The surface that this binder covered on its target, a carboxypeptidase regulatory-like domain-containing protein from Bacteria candidate phyla, centred on an exposed strand rich in aromatic residues, flanked by nonpolar patches and polar loops. All structures and binding outcomes described here were computed rather than measured.

Target sequence: MATLHGTIVDAATNEPIDAKVHVLDSGGGYKSPAGAMQKIGPGTPFFFANGEFTVHVGRGRADILVERGTEYRPRRVVVETPAAGVVDVEIPIERWHHPQQQHWYPGNTHIHYDENEKRPDDRLGLDCSVEGYNVTCVSVLDRRQLPYASNKYPIGVMNEFTTAHHVLDIGEENRHVVDSDLSLGPIGVHVRKSRFGSVPI

Starting minibinder, 82 residues: HTVLEAIIVTYYSGGQLQQYIYLRVDNPESPREILKPFKRLSDFLSRLFSRPFRRDPRLRARRRRVRIGGREFTFRHLIFRE

The binder's second strand paired with the target's backbone at Tyr105 and Gly107, while its first helix lay across target residues Val135, Val167 and His190. Each trial edited the best design so far, called the parent. Edited residues always belong to the binder, and the residues they touched belong to the target.

Trial 1 combined Tyr20→Gln, Val25→Ile and Pro31→Gln. Tyr20, in the second strand, lay against Gly69, Thr70 and Tyr133 and hydrogen-bonded to Glu131. Loop residue Val25 met His103 and Tyr105, and Pro31, in the helix, touched Ala164 through Val167. Against the parent, predicted binding was worse. The binder shifted, with Ile25 keeping the old contacts, Gln20 meeting Thr70 and Tyr133, and Gln31 touching Thr162 and Val167. A long polar side chain may have suited position 31 poorly, but no edit was isolated.

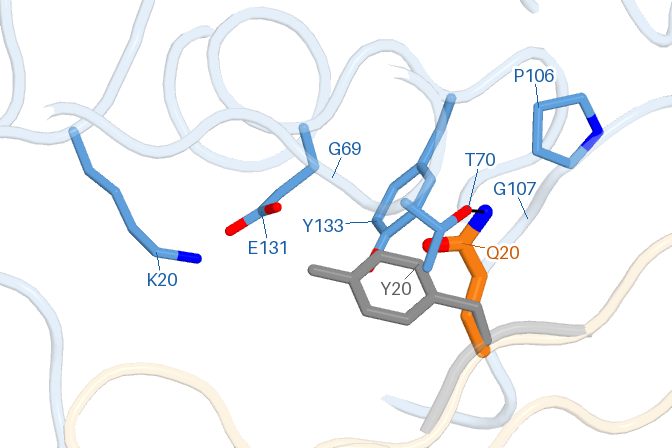
Tyr20→Gln near target Thr70, Glu131 and Tyr133, with the old side chain gray, the new one orange and target residues blue. These views use one predicted model apiece and draw its polar contacts as dashes; the text goes by what most predictions agree on, which may be fewer bonds.

Trial 2 made Tyr11→Asn in the first strand, where tyrosine only grazed Glu67. This edit undermined the predicted interaction. Asn11 found no lasting partner, and binder Phe38 lost target Pro106. Asparagine favors strands less than tyrosine does, which may have mattered more than the faint contact.

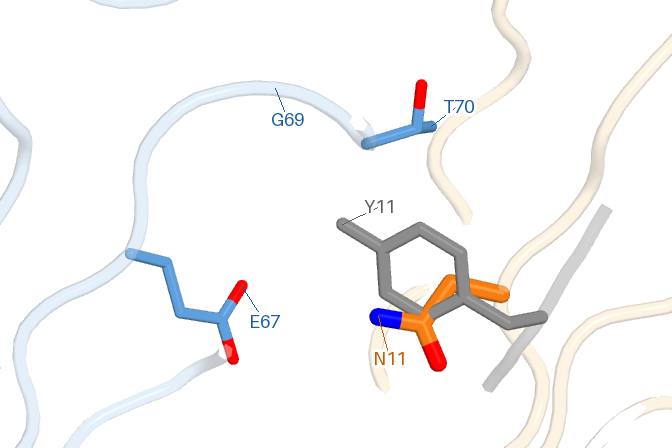
Tyr11→Asn beside target Glu67, Gly69 and Thr70.

Trial 3 joined Gly14→Ser, Arg24→Met and Phe38→Thr. Gly14's loop backbone hydrogen-bonded to Thr44, second-strand Arg24 rested on His103 and Trp104, and helical Phe38 covered Pro106, Gly107, Thr109 and Val135. Applied together, these edits yielded a far looser predicted binder. It could not be placed reliably on the target. Losing the broad phenylalanine ring was one plausible cause among the three.

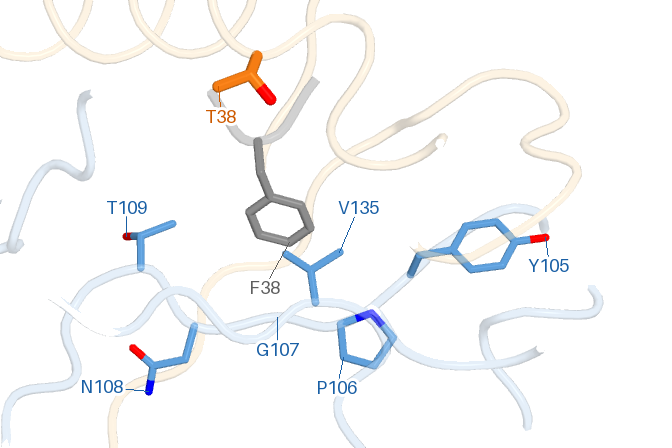
Phe38→Thr, laid onto the parent's pose, near target Pro106, Gly107, Thr109 and Val135.

Trial 4 brought Tyr20→Thr, Pro31→Val and Lys39→Leu. Tyr20's partners included Glu131 and Tyr133, and Pro31 touched Ala164 through Val167. In the helix, Lys39 formed a salt bridge with Asp169 but sat near the similarly charged Arg192. When these edits were applied, predicted binding went up, and the variant became the parent. Thr20 touched Pro106 and Tyr133, Val31 kept proline's partners, and Leu39 leaned on Arg192. New hydrogen bonds linked binder Ser13, Gly14 and Gln16 to target Glu67, Thr44 and Lys39, respectively. These bonds and the relief of charge repulsion may have helped, though the credit belonged to the set.

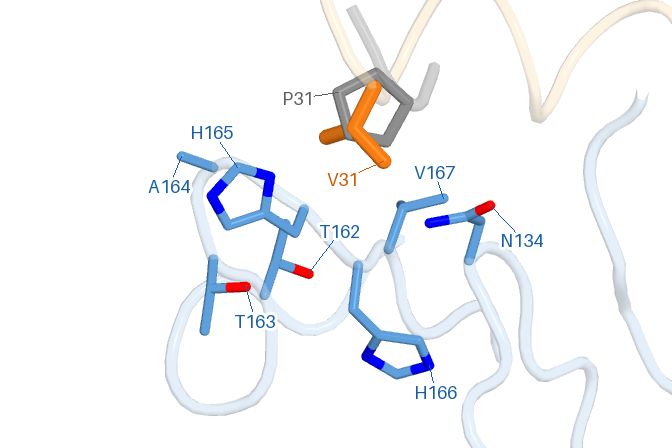
Pro31→Val against target Ala164, His165, His166 and Val167.

Trial 5 made three helix edits, Leu39→Ser, Leu48→Lys and Ser50→Asn. Leu39 touched Arg192, Leu48 brushed Asp179, and Ser50 had no regular partner. The variant was predicted to bind about equally, and the parent stayed. None of the new residues held a contact, suggesting that leucine's packing against Arg192 was dispensable.

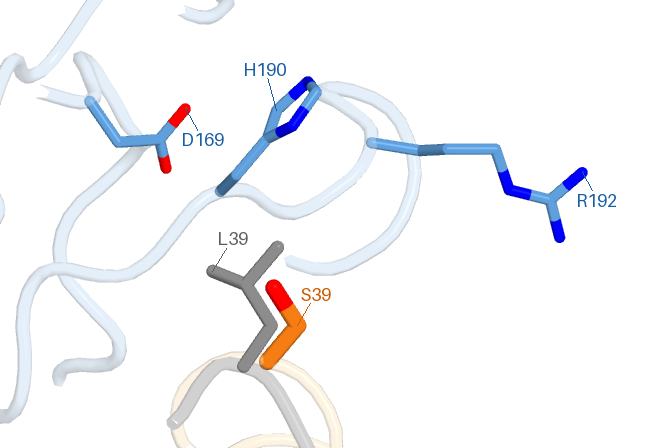
Leu39→Ser near target Asp169, His190 and Arg192.

Trial 6 tested Ala6→Gly in the first strand, where alanine scarcely reached Trp104. The prediction placed it far below the parent. No dependable bound arrangement emerged. So slight a contact could not explain the loss; glycine's flexibility may instead have destabilized the binder's sheet.

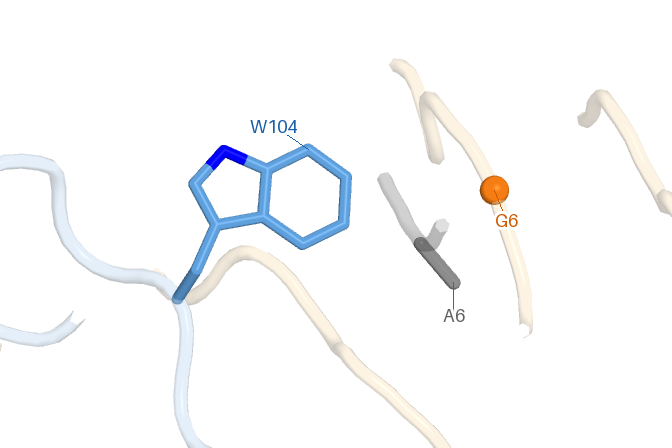
Ala6→Gly beside target Trp104.

Trial 7 combined Ile34→Ala, Leu45→Phe and Arg51→Lys. In the helix, Ile34 lay against Tyr105 and Val135 and Leu45 skimmed Val189, while loop residue Arg51 had no stable contact. Compared with the parent, modelled binding was far worse. Phe45 settled on Val189, but Ala34 reached only Tyr105, and binder Val31 lost target His166 and Val167. Shrinking residue 34 probably left a hydrophobic gap, although the other edits could have contributed.

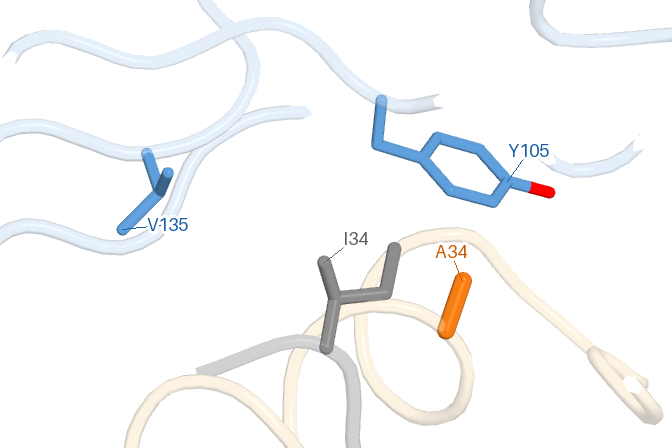
Ile34→Ala next to target Tyr105 and Val135.

Trial 8 made Ser13→Ala at the end of the first strand, where serine hydrogen-bonded to Glu67. Owing to this edit, the computed interaction weakened. Alanine only brushed Glu67, so the hydroxyl's bond to that acidic residue had likely been useful.

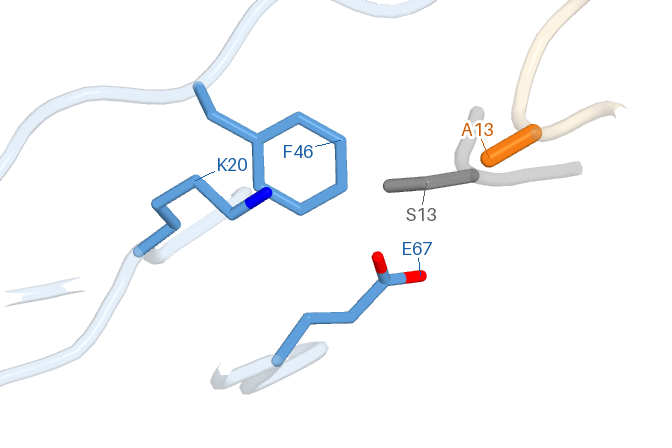
Ser13→Ala near target Lys20, Phe46 and Glu67.

Trial 9 changed three strands through Val9→Tyr, Arg24→Leu and Phe73→Thr. Val9 grazed Thr70, Arg24 lay on Trp104, and Phe73 pressed against Thr70. These edits yielded a much looser binder in the prediction. Its position was too uncertain to assign contacts. Disturbed packing around target Thr70 or Trp104 was a possible cause.

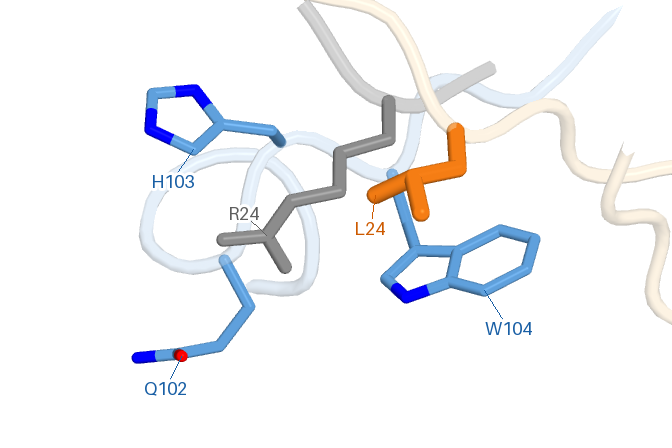
Arg24→Leu beside target Gln102, His103 and Trp104.

Trial 10 introduced Tyr22→Asp, Val31→Glu and Arg32→Gln. Second-strand Tyr22 hydrogen-bonded to Thr70 and Glu71 and nestled among Pro99, Trp104 and Pro106. In the helix, Val31 covered Ala164 through Val167 and Arg32 hydrogen-bonded to Asn159. With these edits applied, expected binding fell sharply. No reliable complex was obtained. Aspartate would have removed the ring's packing and brought negative charge near target Glu71, a likely but unisolated cause.

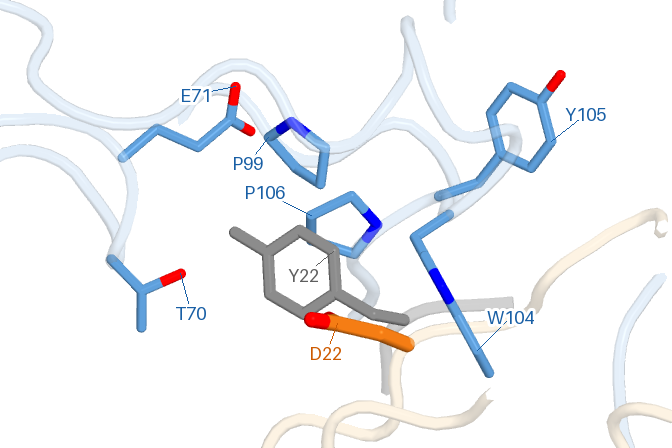
Tyr22→Asp among target Thr70, Glu71, Pro99, Trp104 and Pro106.

Trial 11 tried Tyr11→Gln, in a parent whose Tyr11 rested on Thr70. The variant was predicted to bind worse. Gln11 made no persistent contact, and binder Ser13 lost its bond to target Glu67. Taken with the asparagine result, this suggested that the ring helped hold the first strand in position.

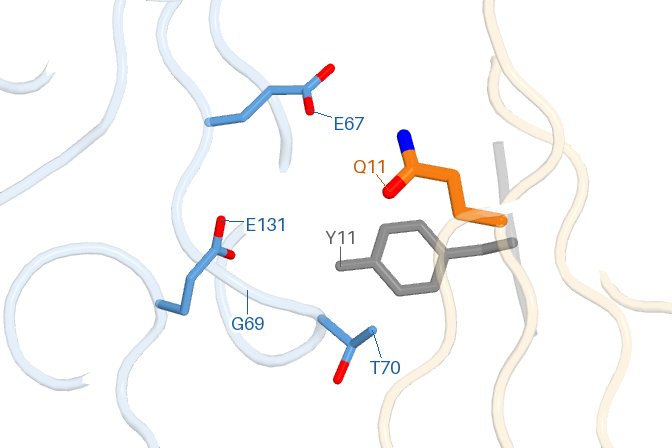
Tyr11→Gln near target Glu67, Thr70 and Glu131.

Trial 12 grouped Ala6→Glu, Arg24→Gln and Leu39→Ala. Ala6 lightly touched Trp104, Arg24 lay against it, and Leu39 met Arg192. The computation ranked this variant far below the parent. It had no trustworthy placement. Since position 39 had tolerated serine, suspicion fell mainly on the edits at 6 and 24.

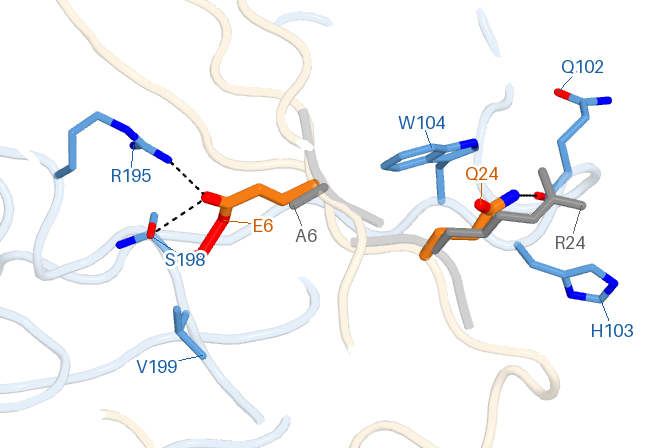
Arg24→Gln and Ala6→Glu with target His103, Trp104, Arg195 and Val199.

Trial 13 made Gly14→Leu in the loop between the first two strands, where glycine held Thr44 through its backbone alone. Relative to the parent, predicted binding was better, and this variant became the new parent. Leu14 kept a backbone bond to Thr44, added one to Glu67, and fitted against Lys20, Thr44, Phe46, Leu65 and Glu67. Binder Ser13 and Gln18 also gained hydrogen bonds to target Lys20. Leucine apparently filled a partly hydrophobic patch that glycine had left uncovered.

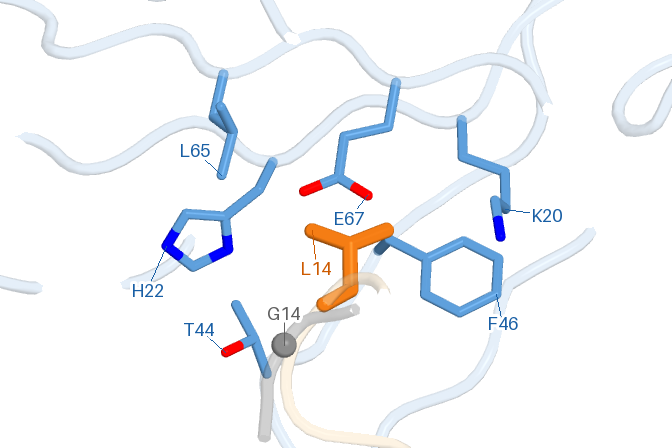
Gly14→Leu among target Lys20, Thr44, Phe46, Leu65 and Glu67.

Trial 14 combined Gln16→Asn, Arg24→Glu and Ile34→Glu. Second-strand Gln16 touched Pro42, Arg24 lay on His103 and Trp104, and Ile34 met Tyr105 and Val135. These edits severely undermined the modelled interaction. The binder moved: Asn16 reached Lys39 and Thr44, Glu24 kept only Trp104, Glu34 hardly reached Tyr105, and binder Leu14 lost target Thr44. A charge facing the nonpolar patch at Val135 was probably costly, though its share could not be separated.

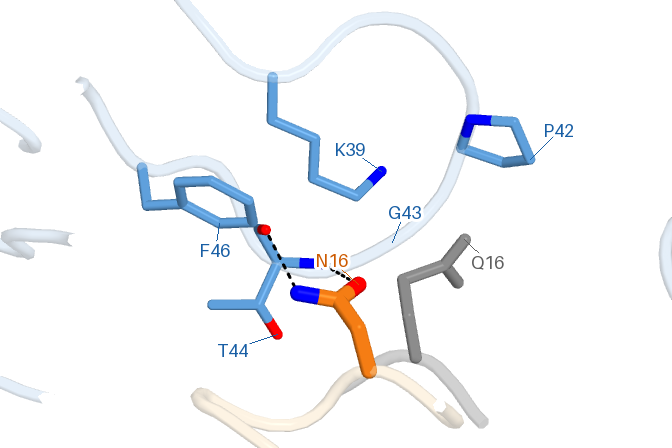
Gln16→Asn near target Lys39, Pro42 and Thr44.

Trial 15 tested Ser42→Glu in the helix, where serine touched His190 and hydrogen-bonded to its backbone. The edit yielded a binder predicted to match the parent and was not kept. Glu42 still touched His190 but bonded to Thr109, seemingly an even exchange.

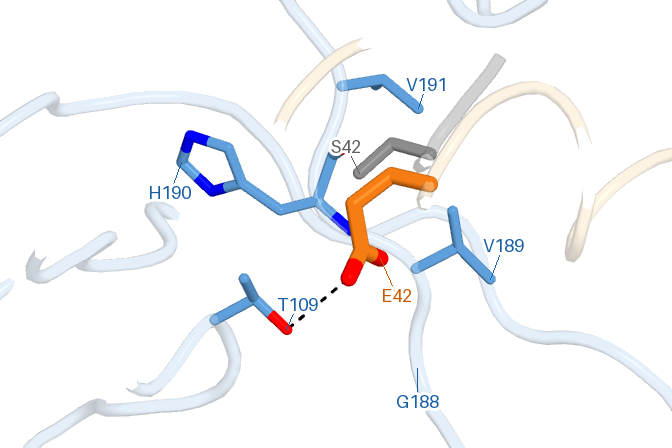
Ser42→Glu beside target Thr109, Val189 and His190.

Trial 16 made Ile68→Ala in the third strand, where isoleucine rested on Trp96. When it was applied, predicted binding stayed roughly flat, and the parent remained. Alanine still reached Trp96, so the extra bulk apparently added little.

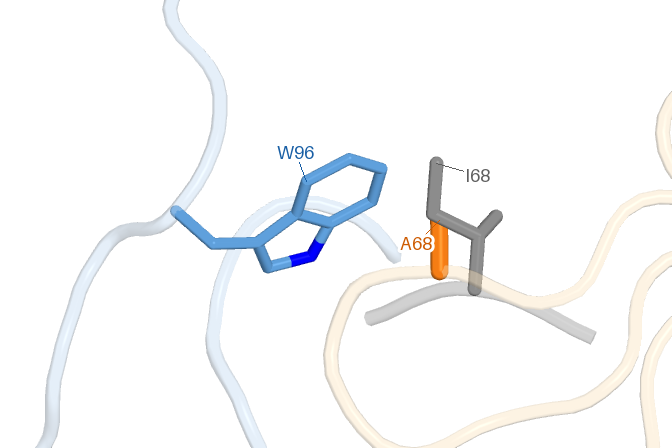
Ile68→Ala against target Trp96.

Trial 17 tried Ala61→Val, at a third-strand position with no lasting target contact. The variant was expected to bind about as well as the parent and was not carried forward. Val61 merely grazed Leu182, probably too lightly to matter.

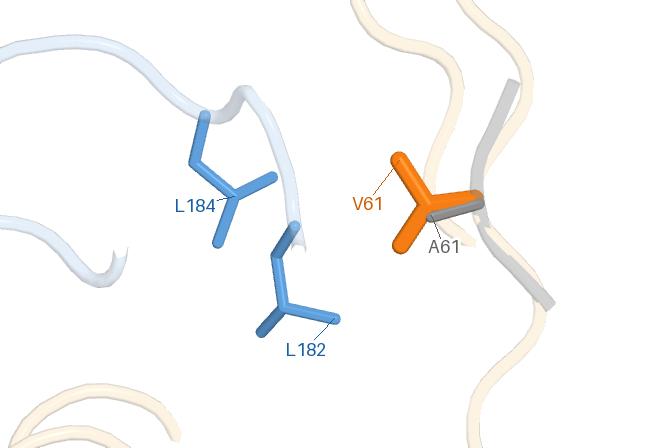
Ala61→Val near target Leu182 and Leu184.

The best design overall came from trial 13. It carried Gly14→Leu, Tyr20→Thr, Pro31→Val and Lys39→Leu, had a confidently modelled interface, and was predicted to bind better than the start.

Final sequence: HTVLEAIIVTYYSLGQLQQTIYLRVDNPESVREILKPFLRLSDFLSRLFSRPFRRDPRLRARRRRVRIGGREFTFRHLIFRE

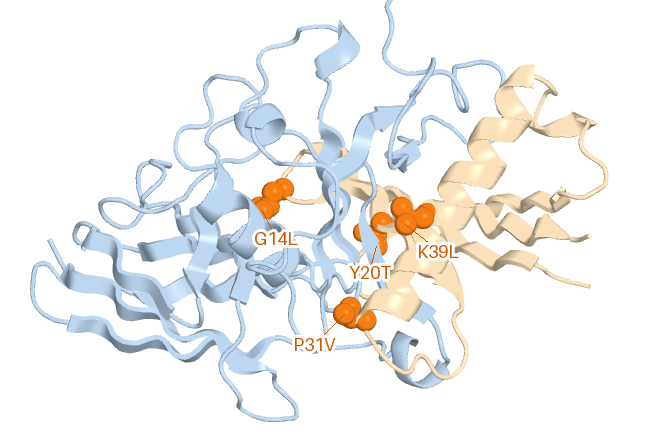
The final complex, with the target pale blue, the binder pale orange and side chains that differ from the start as orange spheres.

The predictions favored a binder whose residues 21, 23 and 25 paired with the backbone of target Gly107, Tyr105 and His103. Single edits gave the clearest side-chain preferences: leucine at binder position 14 against target Phe46 and Leu65, a hydroxyl at 13 for target Glu67, tyrosine over an amide at 11, and alanine over glycine at 6. Combined edits pointed less firmly to keeping the binder's aromatic Tyr22 and Phe38, hydrophobic Ile34, and Arg24 against target Trp104, along with compact residues at 20 and 31 and an uncharged one at 39. Binder positions 42, 61 and 68 tolerated the changes tried. The predictions disfavored designs that loosened the first strand, shrank the large side chains at the centre of the interface, or placed acidic groups against target Glu71 or the patch formed by target Tyr105 and Val135.